Student: The target is the DUF2750 domain-containing protein from Rickettsiella, and the binder is a nanobody of 112 residues. Both chains are numbered straight through from the first residue shown, not by an antibody scheme.
Target: MIVKCNKIISPVTKEDLGDKSLWLVKGNKYVILALDWSSKDGIEAYIQTEHYKEPRFISLNGFEFISQMIPSSWAIKIQELGDEKIITMLPASWSHDGFFEDVENQELKAIELFNKEVEQIYREESII
Starting nanobody: EVQLVESGGGLVQAGGSLRLSCVASGINIEYSYMAWYRQPPGNERDWVATIWGESTNYADSVKGRFTVSRDNAKNTLYLQMNSLEPEDTATYYCWDYTHLIWGQGTLVTVSS

Folding the sequences together gives this model.
């Protein structure tokens, strides 16, 4: 899945922030590594952004889908946190508890799993 | 405006060393998820090494011989290649996963 940033929309105020973002560039394309839906926050995408060392979940408000192809490695993970339901579509190898924390802490095995799945997703989009 | 430019390729004897450079312009690569790829003559583009933050990963065929690094002050990615073998002959490409951009490539030829 690939999205293009057409507008940078505040998730709080719903207003167009113009060109003022530390992590997004208008007109840039981003590869979706995982999708998240929650009853609280709606749809968010896990993408590698500007000026941060790890991917982040970002609202898709103001984005246009360029490719809606589902990566072959994705599985569905369903979580309940109190009365909140969270549905995540992500590589199956990423679905175990603590994976994203291990990536953030740069644990060698987690980084290897992360890199493997990212390369596969990018190859399926024919950009590598 | 936005580009990656590789340099440092050339002809080298087997067992020799080369250092490749990838200079970025129009983007800041400090936090970029970046990699080196190589394309041997008549073959597909193969993954060589990845750098993300301070973490590095290598293909088994180059592990222990190649080192990827980044100089943030120069906005430059490096690939140090030691103990070169004829099988390392390829065009080497810099890739930025974050910005979705390839460099133009630099040719490395390792003679026996």
């Amino acid at each position: 899945m690939i999205v293009k940033c057409n507008k940078i929309i505040s998730p709080v105020t719903k207003e167009d922030l113009g060109d003022k973002s530390l992590w997004l560039v208008k007109g840039n394309k981003y590869v979706i590594l995982a999708l998240d839906w929650s009853s609280k926050d709606g749809i968010e995408a896990y993408i590698q952004t500007e000026h941060y060392k790890e991917p982040r979940f970002i609202s898709l408000n103001g984005f246009e889908f360029i490719s809606q192809m589902i990566p072959s490695s994705w599985a569905i993970k369903i979580q309940e946190l109190g009365d909140e339901k969270i549905i995540t579509m992500l590589p199956a190898s990423w679905s175990h508890d603590g994976f994203f924390e291990d990536v953030e802490n740069q644990e060698l095995k987690a980084i290897e799993l992360f890199n493997k799945e990212v390369e596969q997703i990018y190859r399926e989009e024919s950009i590598i | 405006e936005v580009q990656l430019v590789e340099s440092g390729g050339g002809l080298v004897q087997a067992g020799g060393s080369l250092r490749l450079s990838c200079v970025a312009s129009g983007i800041n690569i400090e936090y970029s998820y970046m990699a080196w790829y190589r394309q041997p003559p008549g073959n597909e583009r193969d993954w060589v090494a990845t750098i993300w933050g301070e973490s590095t990963n290598y293909a088994d065929s180059v592990k222990g011989r190649f080192t990827v690094s980044r100089d943030n002050a120069k906005n430059t990615l490096y690939l140090q290649m030691n103990s070169l073998e004829p099988e390392d002959t390829a065009t080497y490409y810099c890739w930025d996963y974050t910005h979705l951009i390839w460099g133009q490539g630099t040719l490395v030829t390792v003679s026996s």
What does the site look like?

Tutor: It combines three kinds of surface. Helical residues, including Ile111, Phe114, Asn115, Val118, Glu119 and Tyr122, offer greasy patches edged with polar and acidic groups. A loop from Gln48 to Pro55 carries Tyr52, Lys53 and Glu54, and strand residues such as Lys29 and Val31 lie at one side. The starting nanobody meets this with aromatic residues from all three of its binding loops, the CDRs. Every structure and every binding effect we discuss is computed, not measured, and could be wrong.

Student: Take serine 55 to aspartate, in CDR2. The serine hydrogen-bonds to the target's Gln106 and rests against Ile111. Does this mutant gain or lose affinity?

Tutor: It is predicted to lose affinity, by a large margin, so the parent stays as it is. The model can't place Asp55 with confidence, so there are no new contacts to read. The site has several acidic residues, and an added negative charge may be unwelcome there.

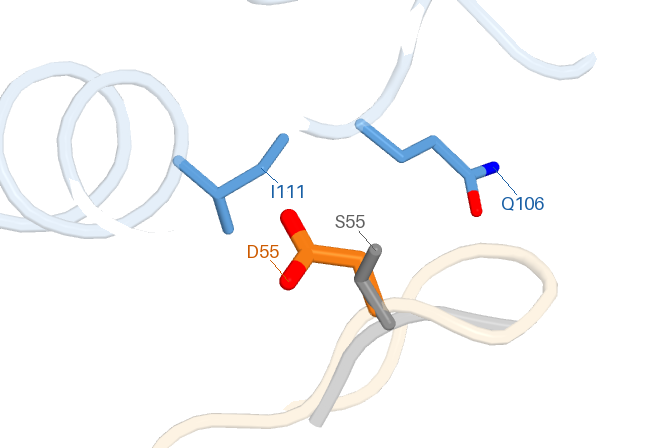
Serine 55 to aspartate laid onto the parent's pose: old side chain gray, new one orange, target residues Gln106 and Ile111 blue. Dashes in these pictures mark polar contacts in a single prediction; only those that persist from model to model count as bonds in the text.

Student: Next, tyrosine 97 to methionine, in CDR3. The tyrosine touches the target's Val118 and Tyr122, and its backbone hydrogen-bonds to Tyr122. How does the mutant compare with the parent?

Tutor: It probably underperforms badly, and the substitution is dropped. Met97 has no confident placement. Methionine is greasy but has no aromatic ring, which may be what this spot misses.

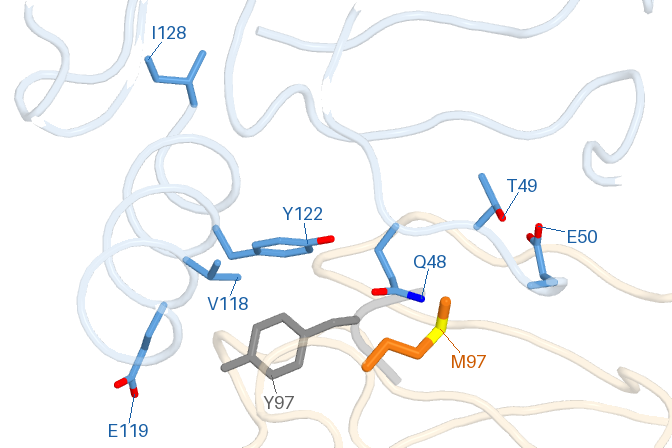
Tyrosine 97 to methionine, near target residues Gln48, Thr49, Glu50, Val118, Glu119, Tyr122 and Ile128.

Student: What about tyrosine 97 to arginine, replacing that same ring with a long, positively charged chain? Does it improve recognition of the target?

Tutor: No, recognition is predicted to worsen greatly, and the parent keeps Tyr97. Arg97 isn't confidently placed either. It too lacks the ring, and it brings a charge to a place where the tyrosine lay against Val118, a greasy residue.

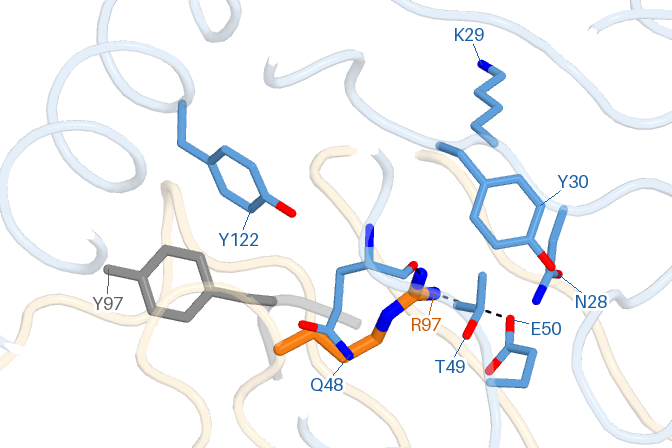
Tyrosine 97 to arginine, with target residues Asn28, Lys29, Tyr30, Gln48, Thr49, Glu50 and Tyr122.

Student: Now tyrosine 31 to valine, in CDR1. The tyrosine lies against the target's His51, Tyr52 and Lys53, while its backbone hydrogen-bonds to Gln48. Does the substitution leave binding intact?

Tutor: Yes, and it is predicted to improve it, so Val31 enters the parent. The contacts don't really explain why. Val31 still touches Tyr52 and Lys53 but gives up His51 and the backbone bond. Elsewhere, the binder's Tyr97 gains a hydrogen bond to the target's Glu119, and the backbone of the binder's Glu54 gains one to Gln106, while Trp102 loses its bond to the backbone of Ile127.

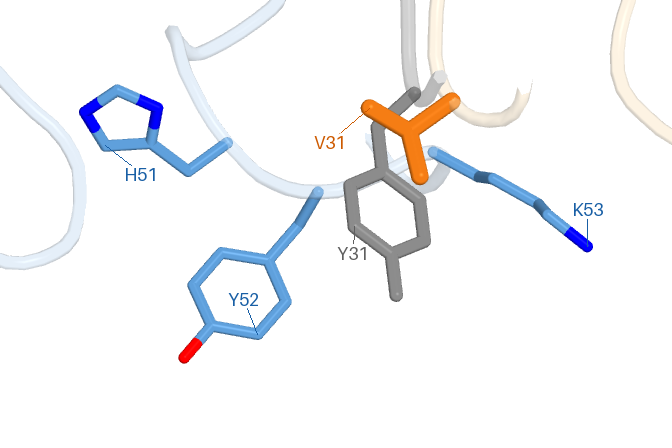
Tyrosine 31 to valine, beside target residues His51, Tyr52 and Lys53.

Student: The next mutant has three substitutions: valine 31 to asparagine, serine 55 to lysine, and threonine 98 to valine in CDR3. Val31 touches Tyr52 and Lys53, Ser55 hydrogen-bonds to Gln106, and Thr98 sits against Gln48. I need something at least as good as the parent. Does this clear the bar?

Tutor: Yes, it is predicted to surpass the parent, and all three are carried forward. Asn31 now touches only Lys53, and Lys55 lies along Gln106. Val98 reaches Gln48, Glu50 and Tyr52, while Trp52 moves its side-chain hydrogen bond from the backbone of Lys53 to that of Tyr52. The wider contact of Val98 may help, but the three came together, so none can claim the gain.

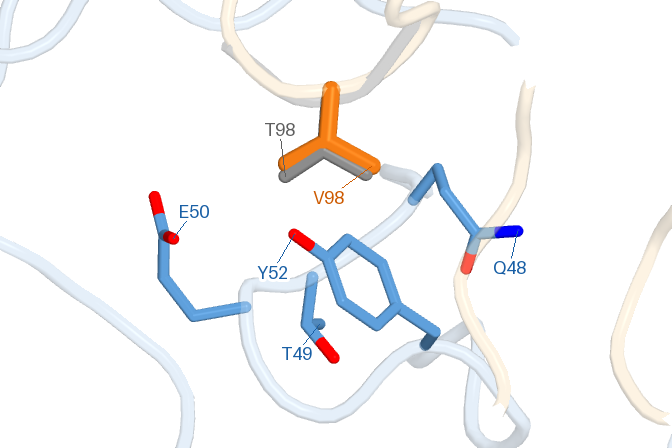
Threonine 98 to valine, with target residues Gln48, Thr49, Glu50 and Tyr52.

Student: Now two substitutions in CDR2: threonine 50 to asparagine and tryptophan 52 to methionine. Thr50 makes only slight contact with Asn115. Trp52 spans Gln48, Tyr52, Pro55, Val103, Ile111 and Phe114, and hydrogen-bonds to the backbone of Tyr52. What is the outcome?

Tutor: A large predicted reduction, so neither is kept. Asn50 does gain a hydrogen bond to Asn115, but Met52 touches only Phe114. The loss of the broad indole ring is the likelier cause, though the pair doesn't separate the two effects.

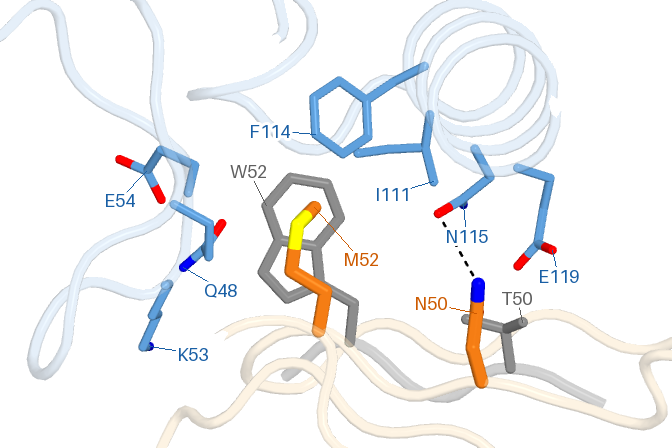
Tryptophan 52 to methionine and threonine 50 to asparagine, near target residues Gln48, Lys53, Glu54, Ile111, Phe114, Asn115 and Glu119.

Student: Another triple: glutamate 30 to lysine, tyrosine 33 to glutamate and threonine 50 to serine. Glu30 and Thr50 only graze the target, at Tyr52 and Asn115. Tyr33, in CDR1, sits against Gln48, Phe114, Asn115 and Val118 and hydrogen-bonds to Asn115. Does affinity rise or fall?

Tutor: It is predicted to fall steeply, and the parent is unchanged. None of the three new residues is placed with confidence. A charged Glu33 beside Phe114 and Val118 is a plausible culprit, but the combination can't prove it.

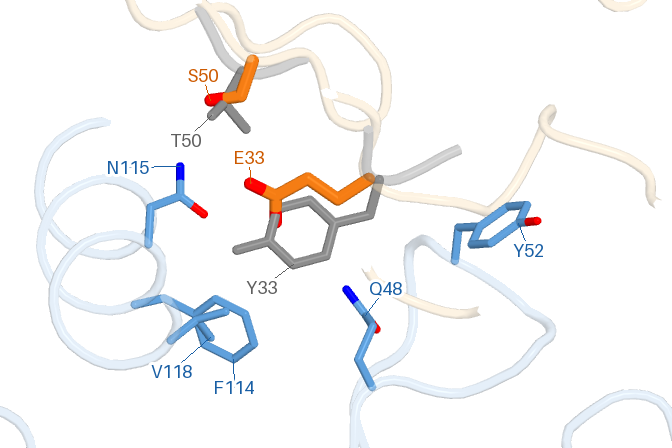
Tyrosine 33 to glutamate and threonine 50 to serine laid onto the parent's pose, with target residues Gln48, Tyr52, Phe114, Asn115 and Val118.

Student: Consider asparagine 31 to glycine together with tyrosine 33 to phenylalanine. Asn31 touches Lys53, and Tyr33 has the contacts you just heard. How does this mutant measure up to the parent?

Tutor: It probably falls far behind, so both are set aside. Gly31 makes only faint contact with Tyr52 and Lys53. Phe33 keeps Gln48, Phe114 and Val118 but loses Asn115 and the hydrogen bond to it. Trp52 also loses its bond to the backbone of Tyr52. Lost contact at both positions may contribute, in shares we can't tell.

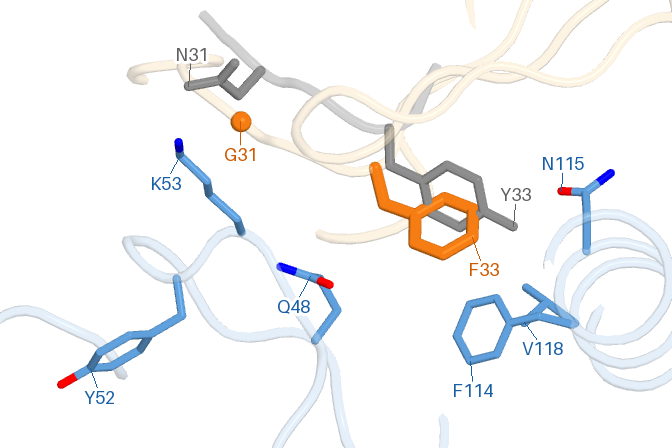
Tyrosine 33 to phenylalanine and asparagine 31 to glycine, with target residues Gln48, Tyr52, Lys53, Phe114, Asn115 and Val118.

Student: Next come asparagine 31 to aspartate, serine 32 to threonine and tyrosine 97 to asparagine. Asn31 touches Lys53, Ser32 touches Tyr52, and Tyr97 holds Val118 and Tyr122. Is recognition improved?

Tutor: No, it is predicted to be much worse, and nothing is carried forward. The model has no trustworthy placement for any of the three. Losing the ring at 97 fits the earlier failures there, but the other two substitutions may also matter.

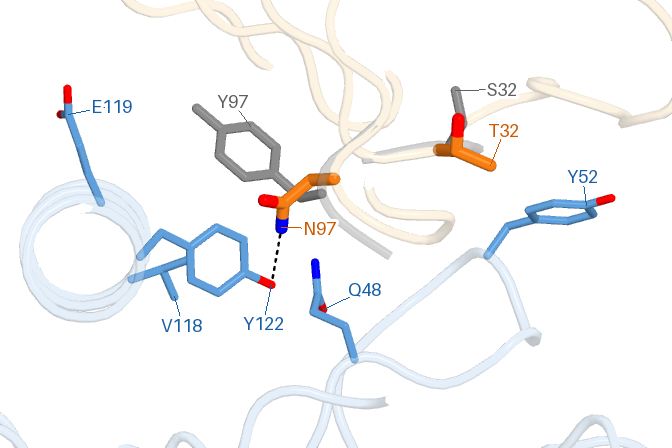
Tyrosine 97 to asparagine and serine 32 to threonine, near target residues Gln48, Tyr52, Val118, Glu119 and Tyr122.

Student: Let's isolate asparagine 31 to glycine, which removes the side chain that touches Lys53. Does it leave binding intact?

Tutor: No, it is predicted to impair binding, though less severely than when paired with Phe33. Asn31 stays in the parent. Gly31 has only faint contact with Lys53, probably because it has no side chain to offer. Trp52 shifts its hydrogen bond from the backbone of Tyr52 to that of Lys53.

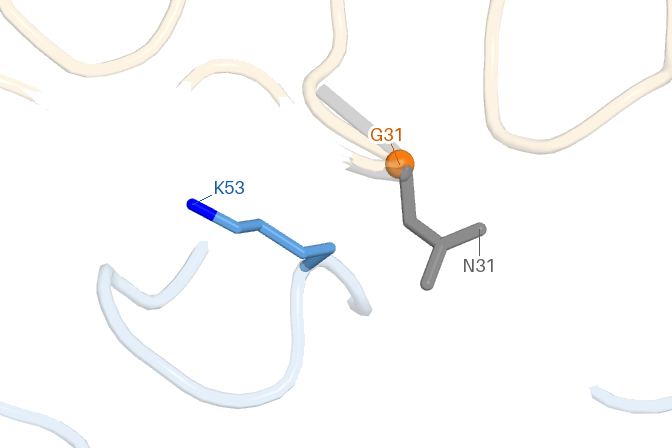
Asparagine 31 to glycine, beside the target's Lys53.

Student: Now tryptophan 52 to phenylalanine with asparagine 57 to arginine, both in CDR2. Trp52 has its broad contacts and its bond to the backbone of Tyr52, while Asn57 only brushes Glu112. Is this at least as good as the parent?

Tutor: No, it is predicted to fall well short, and the parent keeps both residues. Phe52 touches Lys53, Ile111 and Phe114, and Arg57 settles against Asn115. Phenylalanine is aromatic but smaller than tryptophan and can't make the side-chain hydrogen bond. That may explain much of the loss, though Arg57 isn't cleared.

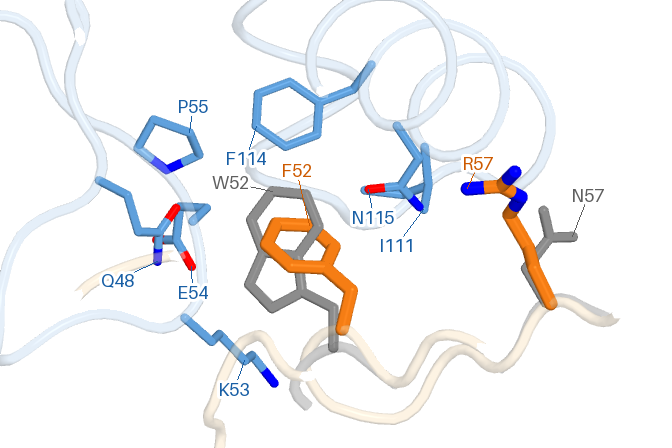
Tryptophan 52 to phenylalanine and asparagine 57 to arginine, with target residues Gln48, Lys53, Glu54, Pro55, Ile111, Phe114 and Asn115.

Student: Back to CDR1, with asparagine 31 to isoleucine, a larger and greasier side chain facing Lys53. What is the outcome?

Tutor: A predicted reduction, so Asn31 remains. Ile31 touches both His51 and Lys53, and Trp52 even gains hydrogen bonds to Gln48 and the backbone of Lys53. Against that, Ser32 loses Tyr52 and Tyr33 loses its packing with Asn115. These mixed changes don't clearly explain the result.

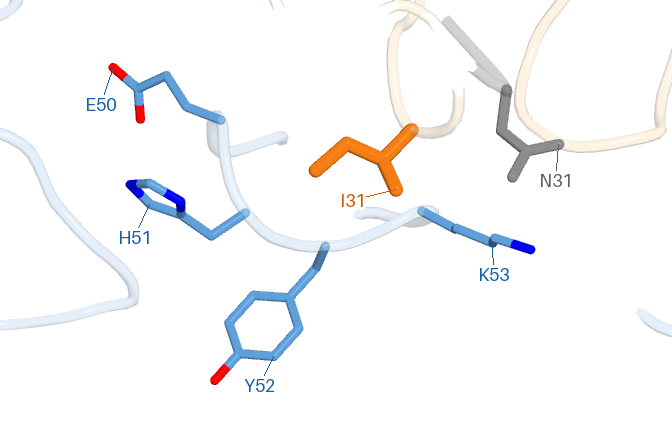
Asparagine 31 to isoleucine, near target residues Glu50, His51, Tyr52 and Lys53.

Student: Try asparagine 31 to glycine with serine 32 to glutamine. Asn31 touches Lys53 and Ser32 touches Tyr52. Does the mutant gain or lose affinity?

Tutor: It is predicted to lose affinity, and both are left out. Gln32 lies against Lys53 instead of Tyr52, and Gly31 makes only faint contact. Trp52 and Val98 also lose their contacts with Tyr52. The longer Gln32 apparently doesn't make up for the missing side chain at 31.

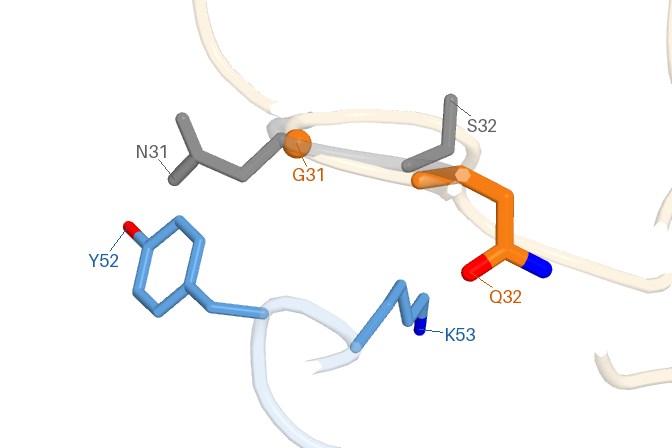
Asparagine 31 to glycine and serine 32 to glutamine, beside target residues Tyr52 and Lys53.

Student: Tyrosine 33 to isoleucine, on its own this time. The tyrosine touches Gln48, Phe114, Asn115 and Val118 and hydrogen-bonds to Asn115. How does it compare with the parent?

Tutor: It probably does far worse, so Tyr33 stays. Ile33 has no confident placement. Isoleucine is greasy enough for Phe114 and Val118, so the missing aromatic ring is a reasonable suspect.

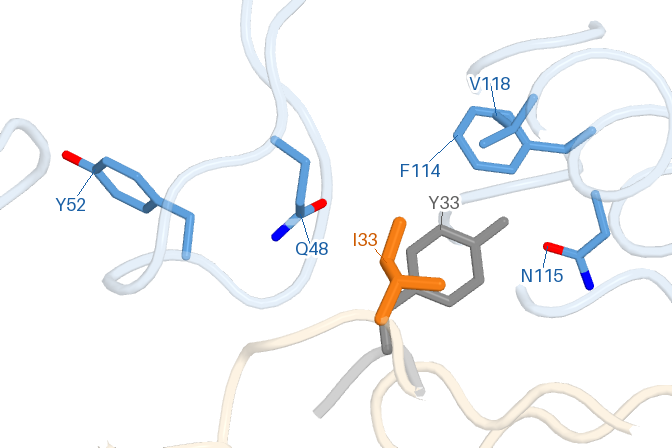
Tyrosine 33 to isoleucine, with target residues Gln48, Tyr52, Phe114, Asn115 and Val118.

Student: At 97, tyrosine to tryptophan would keep an aromatic ring against Val118 and Tyr122. Is recognition better?

Tutor: No, it is predicted to be much worse, and Tyr97 is retained. Trp97 keeps the old contacts, including the backbone bond to Tyr122, and adds Glu119 and Ile128. The contact list therefore doesn't explain the drop. The larger ring system may simply be too bulky here.

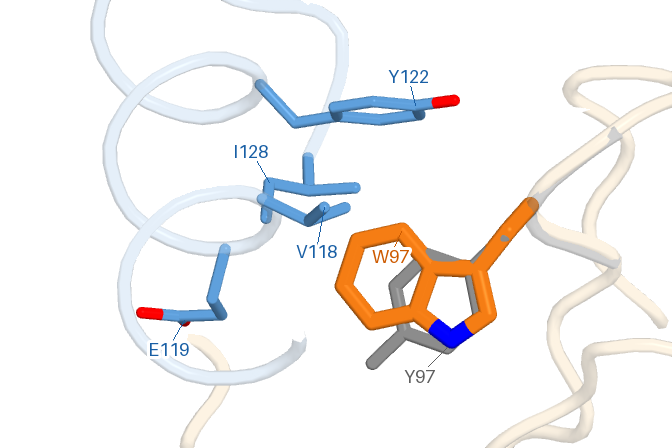
Tyrosine 97 to tryptophan, near target residues Val118, Glu119, Tyr122 and Ile128.

Student: Three more together: asparagine 31 to aspartate, threonine 50 to glutamine and histidine 99 to glutamate. Asn31 touches Lys53, Thr50 grazes Asn115, and His99, in CDR3, packs against and hydrogen-bonds to both Glu50 and Tyr52. Is binding preserved?

Tutor: No, it is predicted to be badly impaired, and the parent stands. None of the new residues is confidently placed. Glu99 would put a negative charge near the target's Glu50, so repulsion is a likely contributor, but the blame can't be divided.

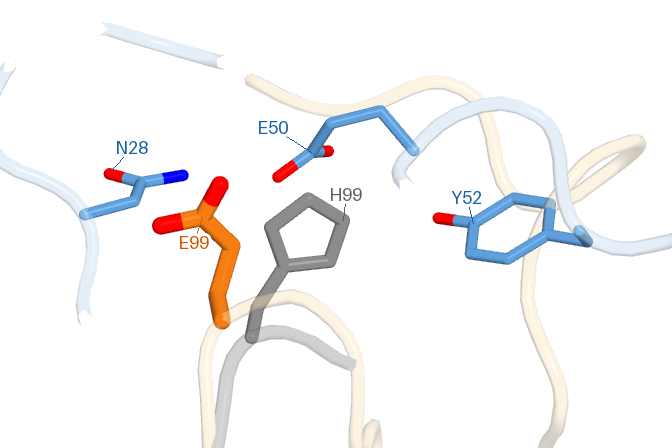
Histidine 99 to glutamate laid onto the parent's pose, with target residues Asn28, Glu50 and Tyr52.

Student: Now asparagine 31 to tyrosine with tyrosine 33 to phenylalanine. Asn31 touches Lys53, and Tyr33 has its four neighbors and the hydrogen bond to Asn115. Does this pair clear the parent's bar?

Tutor: Yes, it is predicted to surpass it, and both join the parent. Tyr31 covers Tyr52 and Lys53. Phe33 keeps Gln48, Phe114 and Val118 but gives up Asn115. Nearby, the binder's Glu30 forms a salt bridge with Lys53. The larger ring at 31 and that salt bridge may outweigh the lost hydrogen bond, but the pair is judged as a whole.

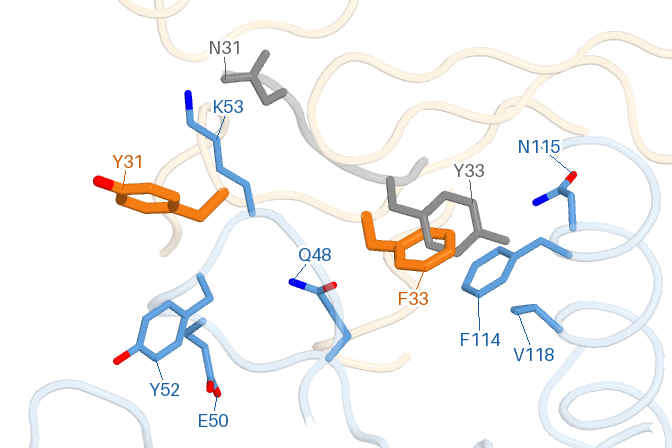
Tyrosine 33 to phenylalanine and asparagine 31 to tyrosine, with target residues Gln48, Glu50, Tyr52, Lys53, Phe114, Asn115 and Val118.

Student: Leucine 100 to isoleucine, in CDR3, looks subtle. The leucine rests against Tyr122 and Ile127. What is the outcome?

Tutor: A large predicted reduction, so Leu100 stays. Ile100 can't be placed with confidence, and no contacts explain the result. The two side chains are equally greasy and similar in size, so their different branching may matter.

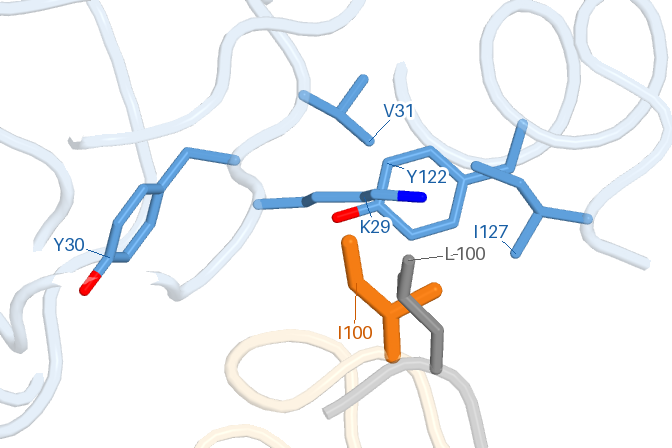
Leucine 100 to isoleucine, near target residues Lys29, Tyr30, Val31, Tyr122 and Ile127.

Student: Finally for CDR2, lysine 55 back to serine. In the current parent the lysine forms a salt bridge with the target's Glu54 and touches Val103 and Ile111. Does affinity go up or down?

Tutor: Down, by a large predicted margin, so Lys55 is kept. Ser55 touches only Ile111. Losing the positive charge that pairs with Glu54 is the likely reason. The binder's Glu30 also loses its salt bridge with Lys53.

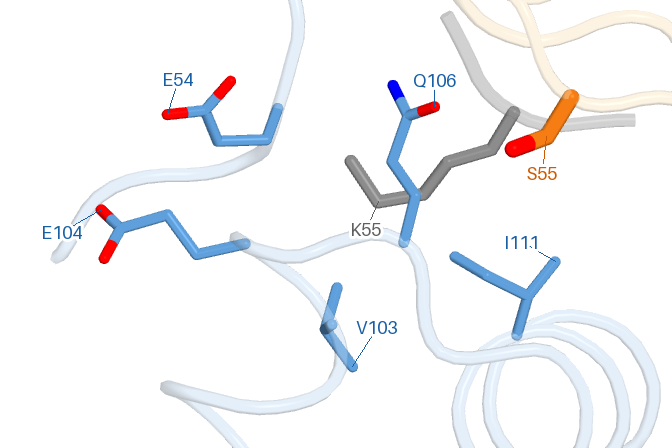
Lysine 55 to serine, with target residues Glu54, Val103, Glu104, Gln106 and Ile111.

Student: So which design comes out on top?

Tutor: The current parent, from the mutant that brought in Tyr31 and Phe33. It is predicted to be far better than the start, and differs from it at three positions: Phe33, Lys55 and Val98. Position 31 went from tyrosine through valine and asparagine back to tyrosine.
Final nanobody: EVQLVESGGGLVQAGGSLRLSCVASGINIEYSFMAWYRQPPGNERDWVATIWGEKTNYADSVKGRFTVSRDNAKNTLYLQMNSLEPEDTATYYCWDYVHLIWGQGTLVTVSS

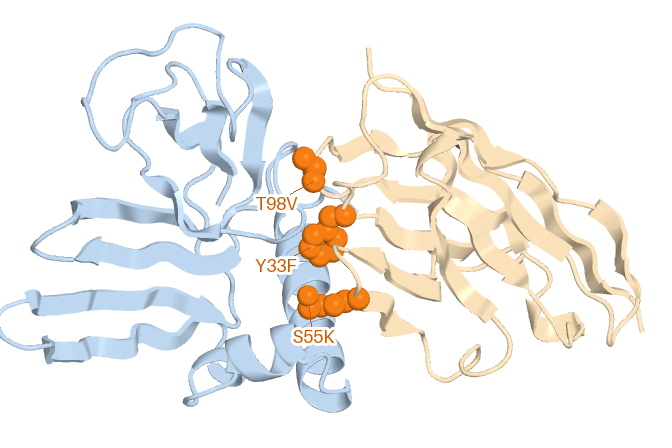
The whole final complex, target pale blue and nanobody pale orange, with the side chains that differ from the start as orange spheres.

Student: What does this target want from a binder?

Tutor: The predictions favor aromatic residues at the core. Position 97 wants tyrosine specifically: methionine, arginine and tryptophan each fail alone, and asparagine fails in a group. Position 52 favors tryptophan, whose broad ring covers Ile111 and Phe114, though its replacements were only tried alongside other changes. Position 33 seems to need a ring against Phe114 and Val118. Isoleucine fails there alone, while phenylalanine succeeds with Tyr31 but not with Gly31.

Charge should complement the target. Lys55 suits Glu54, and removing it is costly, whereas aspartate at 55 does badly in the starting design. Glu30 can pair with Lys53. Glutamate at 99, facing Glu50, looks risky, though it was tested only in a group.

Position 31 is more forgiving but wants a side chain over Lys53. Valine, asparagine and tyrosine all appear in improved designs, the last two with other changes, while glycine is worse even alone. Isoleucine also loses, so grease alone is no guide. At 98, valine is favored only as part of a group. At 100, keep leucine, since even isoleucine is predicted to cost a lot.

In short, keep the rings at 33, 52 and 97, keep lysine at 55 and leucine at 100, and avoid bare glycine at 31 or negative charge facing the target's acidic residues.